The target is a fibronectin type-III domain of mouse ephrin type-B receptor 2: APSAVSIMHQVSRTVDSITLSWSQPDQPNGVILDYELQYYEKELSEYNATAIKSPTNTVTVQGLKAGAIYVFQVRARTVAGYGRYSGKMYFQTMTE
The starting binder is a nanobody of 112 residues: EVQLVESGGGLVQAGGSLRLSCVASGITVETGNLAWYRQPPGNERDWVATIILDVMDEADSVKGRFTVSRDNAKNTLYLQMNSLEPEDTATYYCWDNYNRIWGQGTLVTVSS

Predicted structure:
């Protein structure tokens, strides 16, 4: 299984979206097939998390509340399965 | 030109404490999106703690032992490390998530 993704950063943001990019795992241990990004609004429970699959190391997350802080984690997948999730990474949408 | 400069690392006995500092220039830490990461020898860089606005969170492996904080007047981010264990040995980095800037790191060695 792949090692954890170390770094995720904000490429851009709007009042209702955040575009993120992340590094590939240092040890992919196979061909990376895709990534799964999980996120939730910090003020809400992690049980409200949404998952998005991306074939690349970038994604635009839409439908977000303005000025809110969201918590993100990402993991890579190979034929051996998913690696563990990255550490929690926090990003805020623009305020209105 | 954003700069982050870590300090406060060193050699410490297991069970001891250290406080790391990250002095920022070119940004204001009060409104920043800042984090601590660590890279143990021969391993990948791992998330340790984050501070953004009034949110402070720490990785499960350090929760209850490490505390992130800031001093807005000194434009400085801190990591208070208590109850240190040998597995905490790593180079600790300050990270500016908005500007994608790393500090140069400060080495922490915890001996048994």
The structures here are computed, and so is the direction of every change in binding; no measurement has confirmed any of them. Residues are numbered sequentially along each chain as shown, not by an antibody scheme.

The first round makes three edits to the starting nanobody: threonine 50 to phenylalanine and valine 55 to tryptophan in CDR2, and asparagine 97 to valine in CDR3. The result is a predicted loss, so none is carried forward. Neither the starting design nor this variant is placed confidently on the target, so there are no reliable contacts to compare. All three edits add greasy character and two add large rings, but which of them does the harm, and how, can't be read from the models.

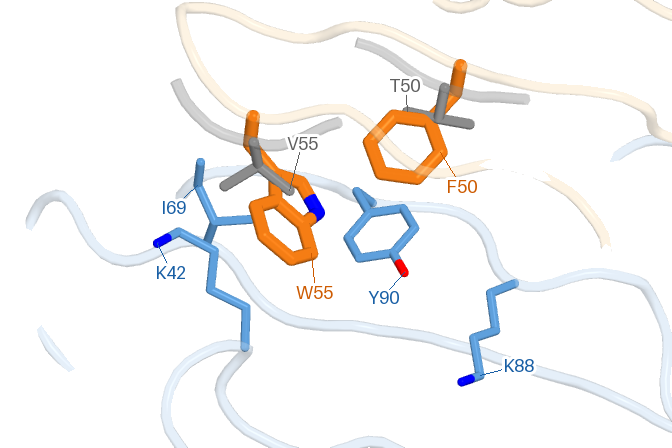
Threonine 50 to phenylalanine and valine 55 to tryptophan, with the old side chains in gray, the new ones in orange and the target's Lys42, Ile69, Lys88 and Tyr90 in blue. Throughout, dashed lines are the polar contacts of just the one model drawn; the text goes by what most predictions agree on, which may be fewer bonds.

The second round, again from the starting design, changes isoleucine 52 in CDR2 to phenylalanine, and in CDR3 tryptophan 95 to glutamine and asparagine 97 to threonine. It ranks far higher and becomes the best design so far. The complex now has a confident predicted arrangement. The binder's Phe52 lies against Tyr90, Phe91 and Gln92 on a target strand, the side chain of Gln95 hydrogen-bonds to the backbone of the target's Ser6, and Thr97 rests on Phe91. An aromatic ring plausibly suits a strand that shows two aromatic residues of its own, though the three edits arrive together and can't be credited separately.

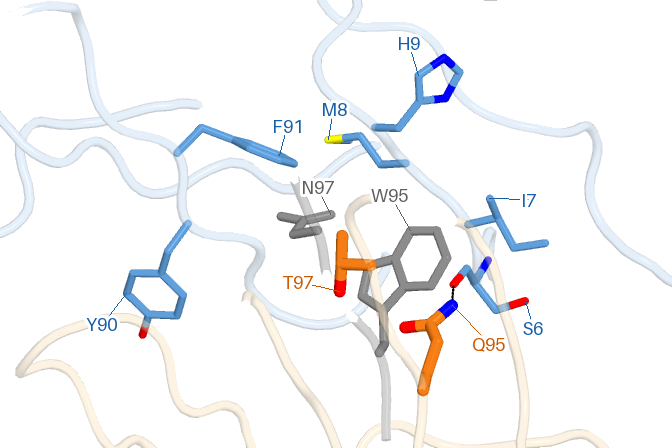
Asparagine 97 to threonine and tryptophan 95 to glutamine, near the target's Ser6, Ile7, Met8, His9, Tyr90 and Phe91.

Next come leucine 53 to lysine, aspartate 57 to threonine and glutamine 95 to glutamate. The predicted effect is strongly negative, and the best design so far stays as it was. In that design, Leu53 only grazes the target's Ile69 and Gln92, but Asp57 forms a salt bridge with the target's Lys88 and a hydrogen bond with Tyr90, while Gln95 holds the backbone of Ser6. The variant has no reliable placement. The likeliest single reason is charge: threonine can't pair with Lys88 as aspartate does. The other two edits may contribute as well.

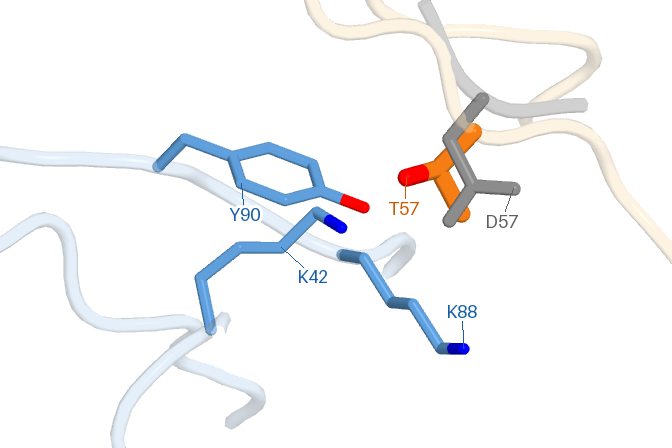
Aspartate 57 to threonine, laid onto the earlier design's pose, with the target's Lys42, Lys88 and Tyr90.

Another round edits two CDR2 positions, threonine 50 to isoleucine and phenylalanine 52 to tyrosine, and ranks far lower. Neither edit is kept. Before the change, the side chain of Thr50 hydrogen-bonds to the backbone of the target's Lys88 and touches Tyr90, while Phe52 covers Tyr90, Phe91 and Gln92. Afterwards the model finds no trustworthy arrangement. Isoleucine can't make Thr50's hydrogen bond, which may matter, but the pair of edits leaves the cause open.

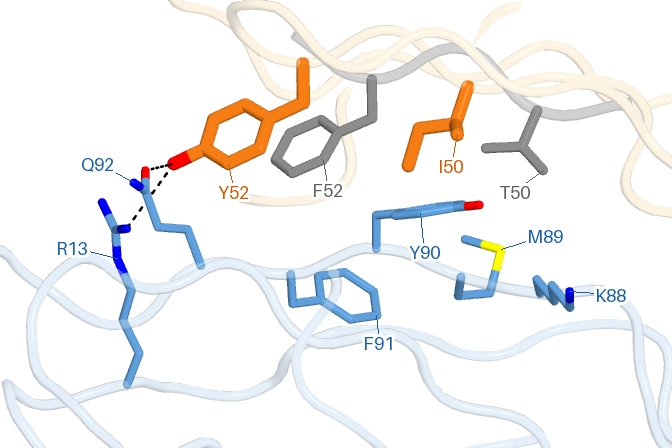
Phenylalanine 52 to tyrosine and threonine 50 to isoleucine, with the target's Arg13, Lys88, Met89, Tyr90, Phe91 and Gln92.

The following round takes phenylalanine 52 to isoleucine and methionine 56 to arginine, for a predicted loss; the best design so far is unchanged. Ile52 now meets only the target's Ile69, giving up Tyr90, Phe91 and Gln92. Position 56 has no lasting contact either way. Elsewhere the binder's Glu44 gains a hydrogen bond to the target's Ser3, but Tyr37 and Gln95 let go of Ser6, and Tyr98 leaves Phe91. Isoleucine has no ring to lay over the aromatic strand, which probably accounts for part of the drop.

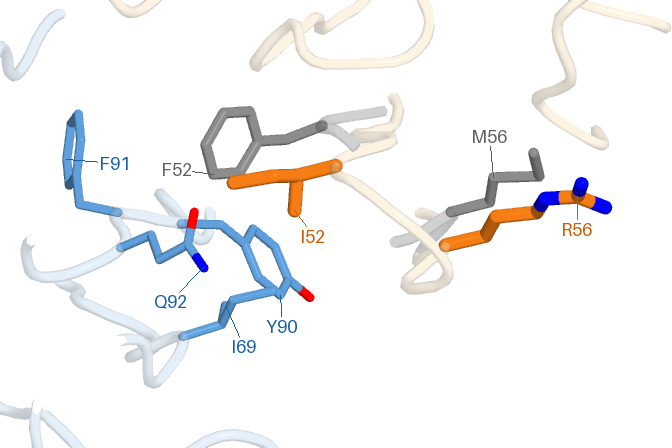
Phenylalanine 52 to isoleucine and methionine 56 to arginine, with the target's Ile69, Tyr90, Phe91 and Gln92.

Two neighbors in CDR2 change next, threonine 50 to valine and isoleucine 51 to valine. This is a predicted gain, and both edits are carried forward. Val50 gives up the hydrogen bond to the backbone of the target's Lys88 but keeps its contact with Tyr90. Residue 51 has no steady contact before or after, and the binder's Phe52 now also reaches Ile69. So that hydrogen bond appears dispensable here, perhaps because a compact greasy side chain sits comfortably beside Tyr90. How much Val51 adds is unknown.

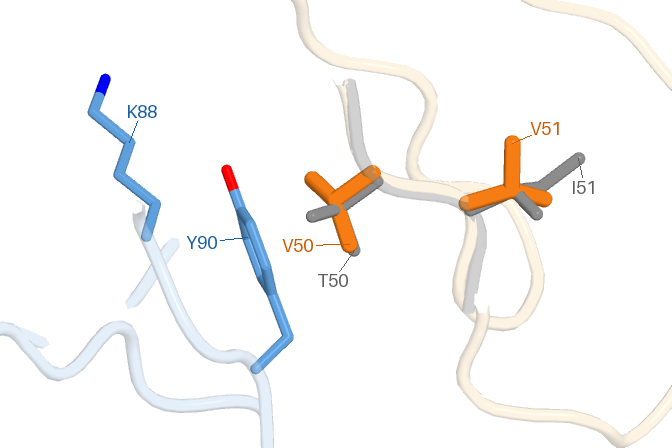
Threonine 50 to valine and isoleucine 51 to valine, with the target's Lys88 and Tyr90.

From this improved design, one round changes phenylalanine 52 to isoleucine and tyrosine 98, in CDR3, to lysine. The variant ranks far lower and is dropped. Phe52 had been touching the target's Ile69, Tyr90, Phe91 and Gln92, and Tyr98 had been resting on Phe91; with both replaced, no confident arrangement remains. Two aromatic side chains disappear from beside an aromatic patch, a reasonable explanation for a large loss, though not one that divides the blame.

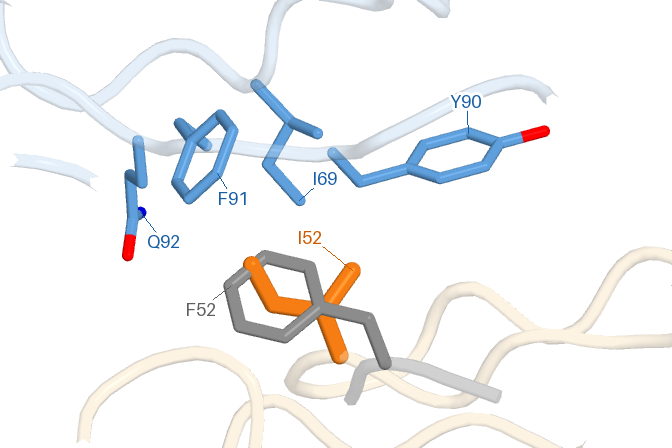
Phenylalanine 52 to isoleucine, with the target's Ile69, Tyr90, Phe91 and Gln92.

The next round edits asparagine 33, in CDR1, to arginine and valine 50 to phenylalanine. The predicted effect is strongly negative, so the best design so far stands. The side chain of Asn33 normally hydrogen-bonds to the backbone of the target's Tyr90, and Val50 sits against that same residue. Both replacements are much bulkier, and the model can't place the result with confidence. Crowding around Tyr90 is the natural suspicion.

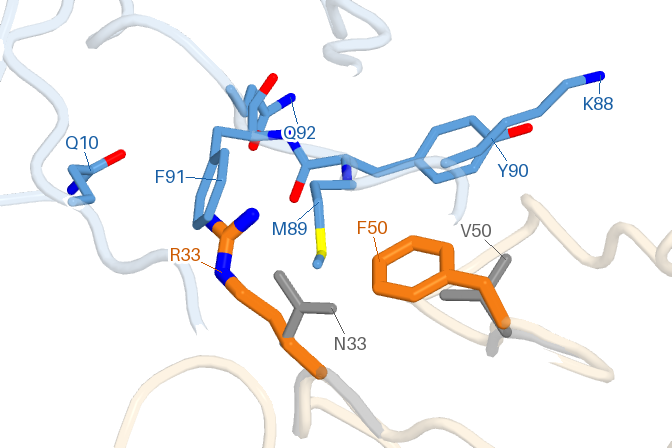
Asparagine 33 to arginine and valine 50 to phenylalanine, laid onto the earlier design's pose, with the target's Gln10, Lys88, Met89, Tyr90, Phe91 and Gln92.

Three edits follow together: asparagine 33 to phenylalanine, phenylalanine 52 to valine and tyrosine 98 to phenylalanine. They bring a large predicted loss, and none is retained. Asn33's hydrogen bond to the backbone of Tyr90, Phe52's broad cover of the target strand and Tyr98's contact with Phe91 all lose their confident placement. Phenylalanine at 33 has no polar group to replace asparagine's hydrogen bond, which may be one cause among several.

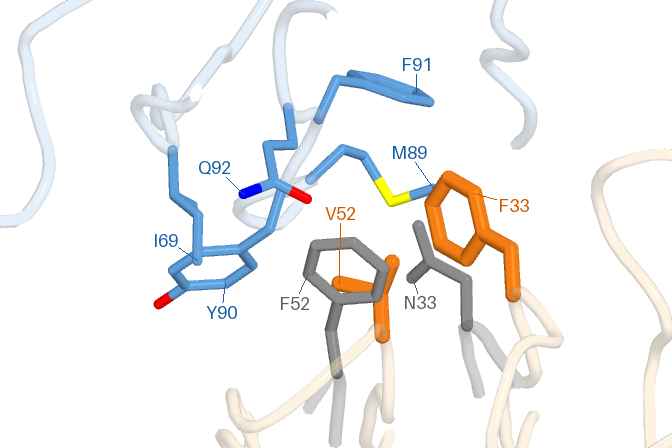
Phenylalanine 52 to valine and asparagine 33 to phenylalanine, with the target's Ile69, Met89, Tyr90, Phe91 and Gln92.

In another round, leucine 53 becomes glutamine and glutamine 95 becomes leucine. The variant ranks lower, and the best design so far is kept. Here the contacts survive well enough to compare. Gln53 gains a hydrogen bond to the target's Gln92, and Glu44 gains one to Ser3. Leu95, however, moves its contact to Ile7 and drops the hydrogen bond to the backbone of Ser6, while the binder's Tyr37 and Trp102 also come away from Ser6. Leucine can't form that hydrogen bond, and the new polar contacts apparently don't compensate.

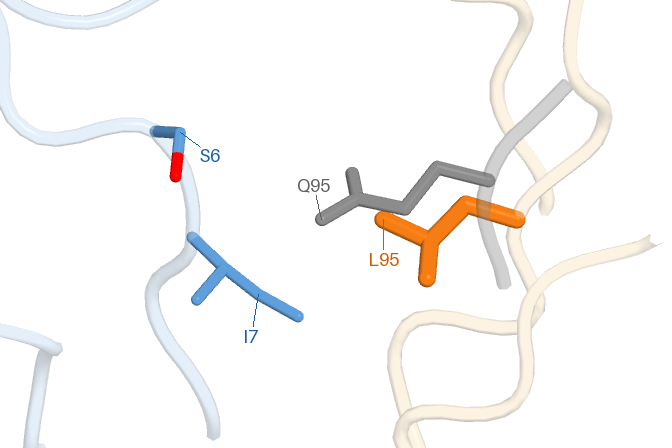
Glutamine 95 to leucine, with the target's Ser6 and Ile7.

Phenylalanine 52 to valine returns, this time with arginine 100 in CDR3 changed to asparagine, and the variant ranks far lower. Neither edit goes forward. Phe52 spans the target's Ile69 through Gln92 contacts described above, and Arg100 lies along Ile7 and His9. Both replacements are shorter, so lost contact surface is a fair inference, but the variant has no confident placement to confirm it.

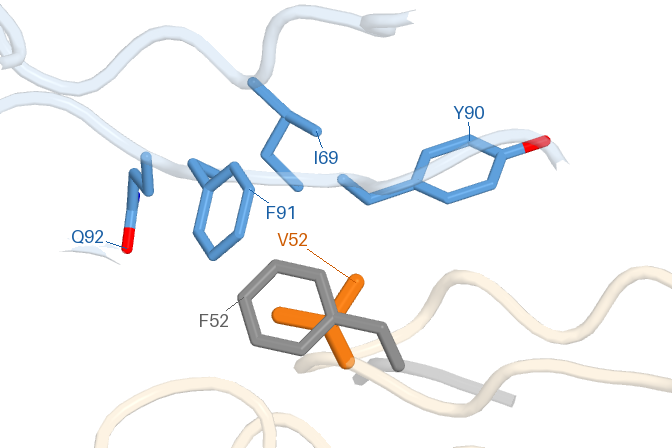
Phenylalanine 52 to valine, with the target's Ile69, Tyr90, Phe91 and Gln92.

A further round combines asparagine 33 to tyrosine, valine 50 to tryptophan and phenylalanine 52 to threonine. The outcome is a large predicted loss, leaving the best design so far in place. The Asn33 hydrogen bond and the Val50 contact, both at the target's Tyr90, and the Phe52 contacts along the strand no longer have a reliable counterpart. Bulk arrives at 33 and 50 while the ring at 52 goes, so size is probably being put in the wrong places.

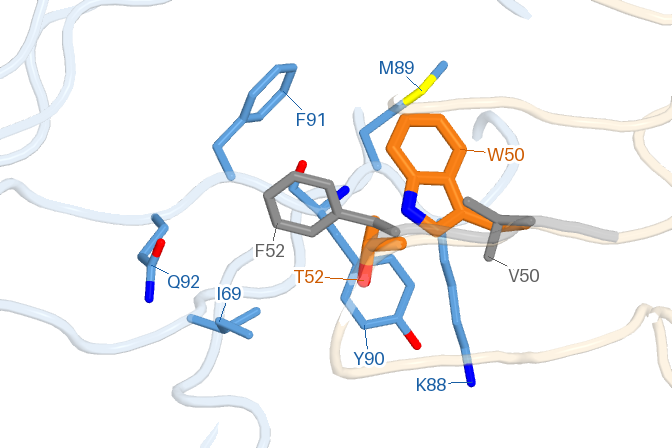
Valine 50 to tryptophan and phenylalanine 52 to threonine, laid onto the earlier design's pose, with the target's Ile69, Lys88, Met89, Tyr90, Phe91 and Gln92.

Methionine 56 to glutamate and tyrosine 98 to aspartate come next. The variant ranks far higher, and both edits join the best design so far. The contacts alone don't explain a gain this large: Glu56 has no steady partner, Asp98 merely brushes the target's His9 and Phe91 where Tyr98 had rested on Phe91, and Phe52 loses touch with Ile69 as Leu53 takes up that contact. One possible reason is charge, since two new acids face a target surface that includes Lys42 and Lys88. No variant separates the two edits.

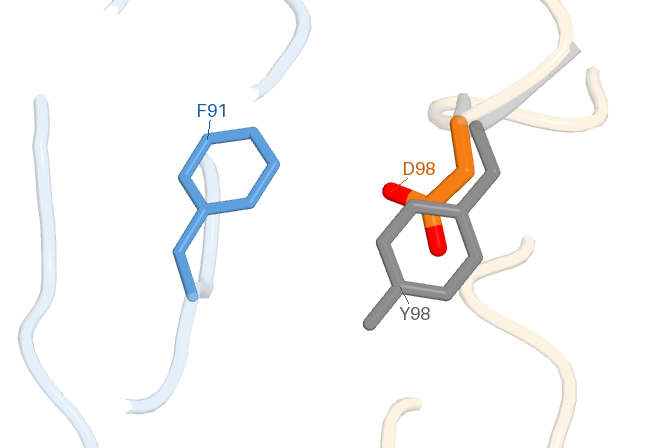
Tyrosine 98 to aspartate, with the target's Phe91.

The next three edits all fall in CDR2: valine 50 to serine, valine 55 to alanine and aspartate 57 to tyrosine. They produce a strongly negative predicted effect and are set aside. Until now Val50 touches the target's Tyr90, Val55 touches Lys42 and Tyr90, and Asp57 pairs with Lys88 while hydrogen-bonding to Tyr90. None of this is confidently modelled afterwards. Tyrosine lacks the negative charge that answers Lys88, though the two trimmed valines may matter too.

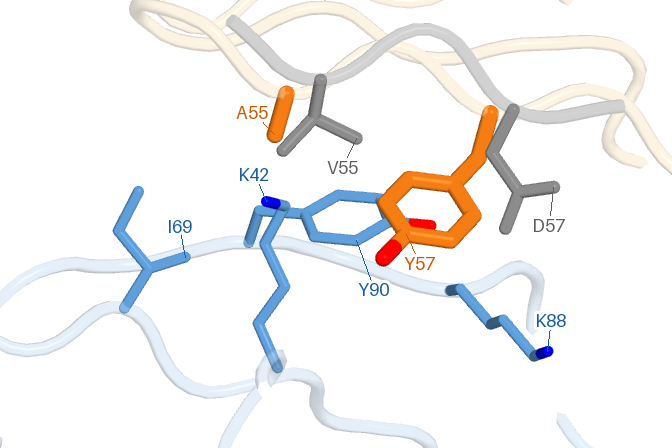
Aspartate 57 to tyrosine and valine 55 to alanine, with the target's Lys42, Ile69, Lys88 and Tyr90.

Then phenylalanine 52 goes to isoleucine, threonine 97 to tyrosine and aspartate 98 to leucine. This ranks far lower, and the best design so far holds. Phe52's contacts with the target's Tyr90, Phe91 and Gln92, and Thr97's with Phe91, lose their confident placement, as does Asp98's light touch. The missing ring at 52 is again a plausible contributor, but the CDR3 edits can't be excluded.

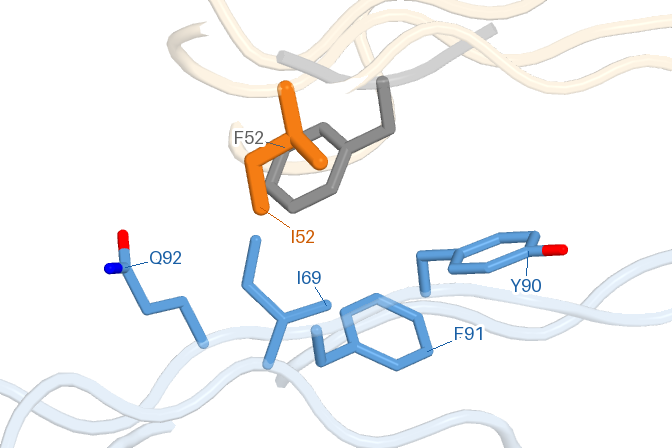
Phenylalanine 52 to isoleucine, with the target's Ile69, Tyr90, Phe91 and Gln92.

One more round changes phenylalanine 52 to tyrosine and leucine 53 to phenylalanine. It is a predicted loss, and neither edit is adopted. Yet Tyr52 keeps Tyr90, Phe91 and Gln92 and adds Ile69, and the binder's Asp54 gains a salt bridge with the target's Lys42. Phe53 keeps Ile69 but gives up Gln92. The contacts don't account for the lower rank.

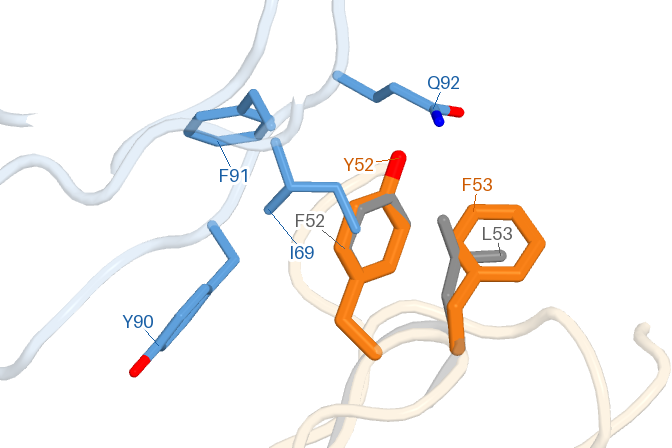
Phenylalanine 52 to tyrosine and leucine 53 to phenylalanine, with the target's Ile69, Tyr90, Phe91 and Gln92.

That was the final round, so the overall best is the design that gained Glu56 and Asp98, which ranks far higher than the start: EVQLVESGGGLVQAGGSLRLSCVASGITVETGNLAWYRQPPGNERDWVAVVFLDVEDEADSVKGRFTVSRDNAKNTLYLQMNSLEPEDTATYYCQDTDNRIWGQGTLVTVSS

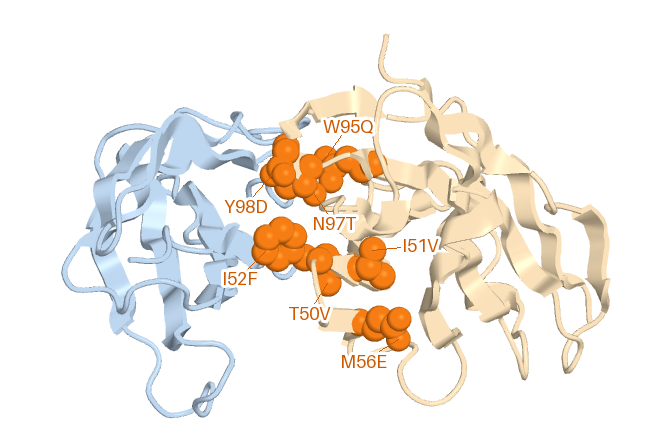
The whole final complex, with the target in pale blue, the binder in pale orange and the side chains that differ from the start as orange spheres.

Taken together, the predictions favor a binder that lays an aromatic ring at position 52 over the target's Tyr90, Phe91 and Gln92. Phenylalanine is the best choice tried; every variant with isoleucine, valine or threonine there ranks lower, and so do both with tyrosine, always alongside other edits. Beside it, position 50 seems to want a compact side chain, with valine the best seen, and position 33 an asparagine that can hydrogen-bond to the backbone of Tyr90. Large replacements at either position coincide with losses.

Charge is the second theme. An aspartate at 57 suits the target's Lys88, and both variants without it fall far behind. Acids at 56 and 98 come with a large predicted gain, while arginine at 56 and lysine at 98 appear only in variants that rank lower. In CDR3, glutamine 95 reaches the backbone of Ser6, threonine 97 touches Phe91, and arginine 100 lies along Ile7 and His9; the replacements tried at these positions since the second round all accompany losses. Leucine remains the best choice seen at 53, against Ile69 and Gln92. What the predictions advise against is bulk at 33 or 50, a ringless side chain at 52, and giving up the acid that faces Lys88. Because nearly every edit was tested in company, these are preferences to test singly, not settled rules.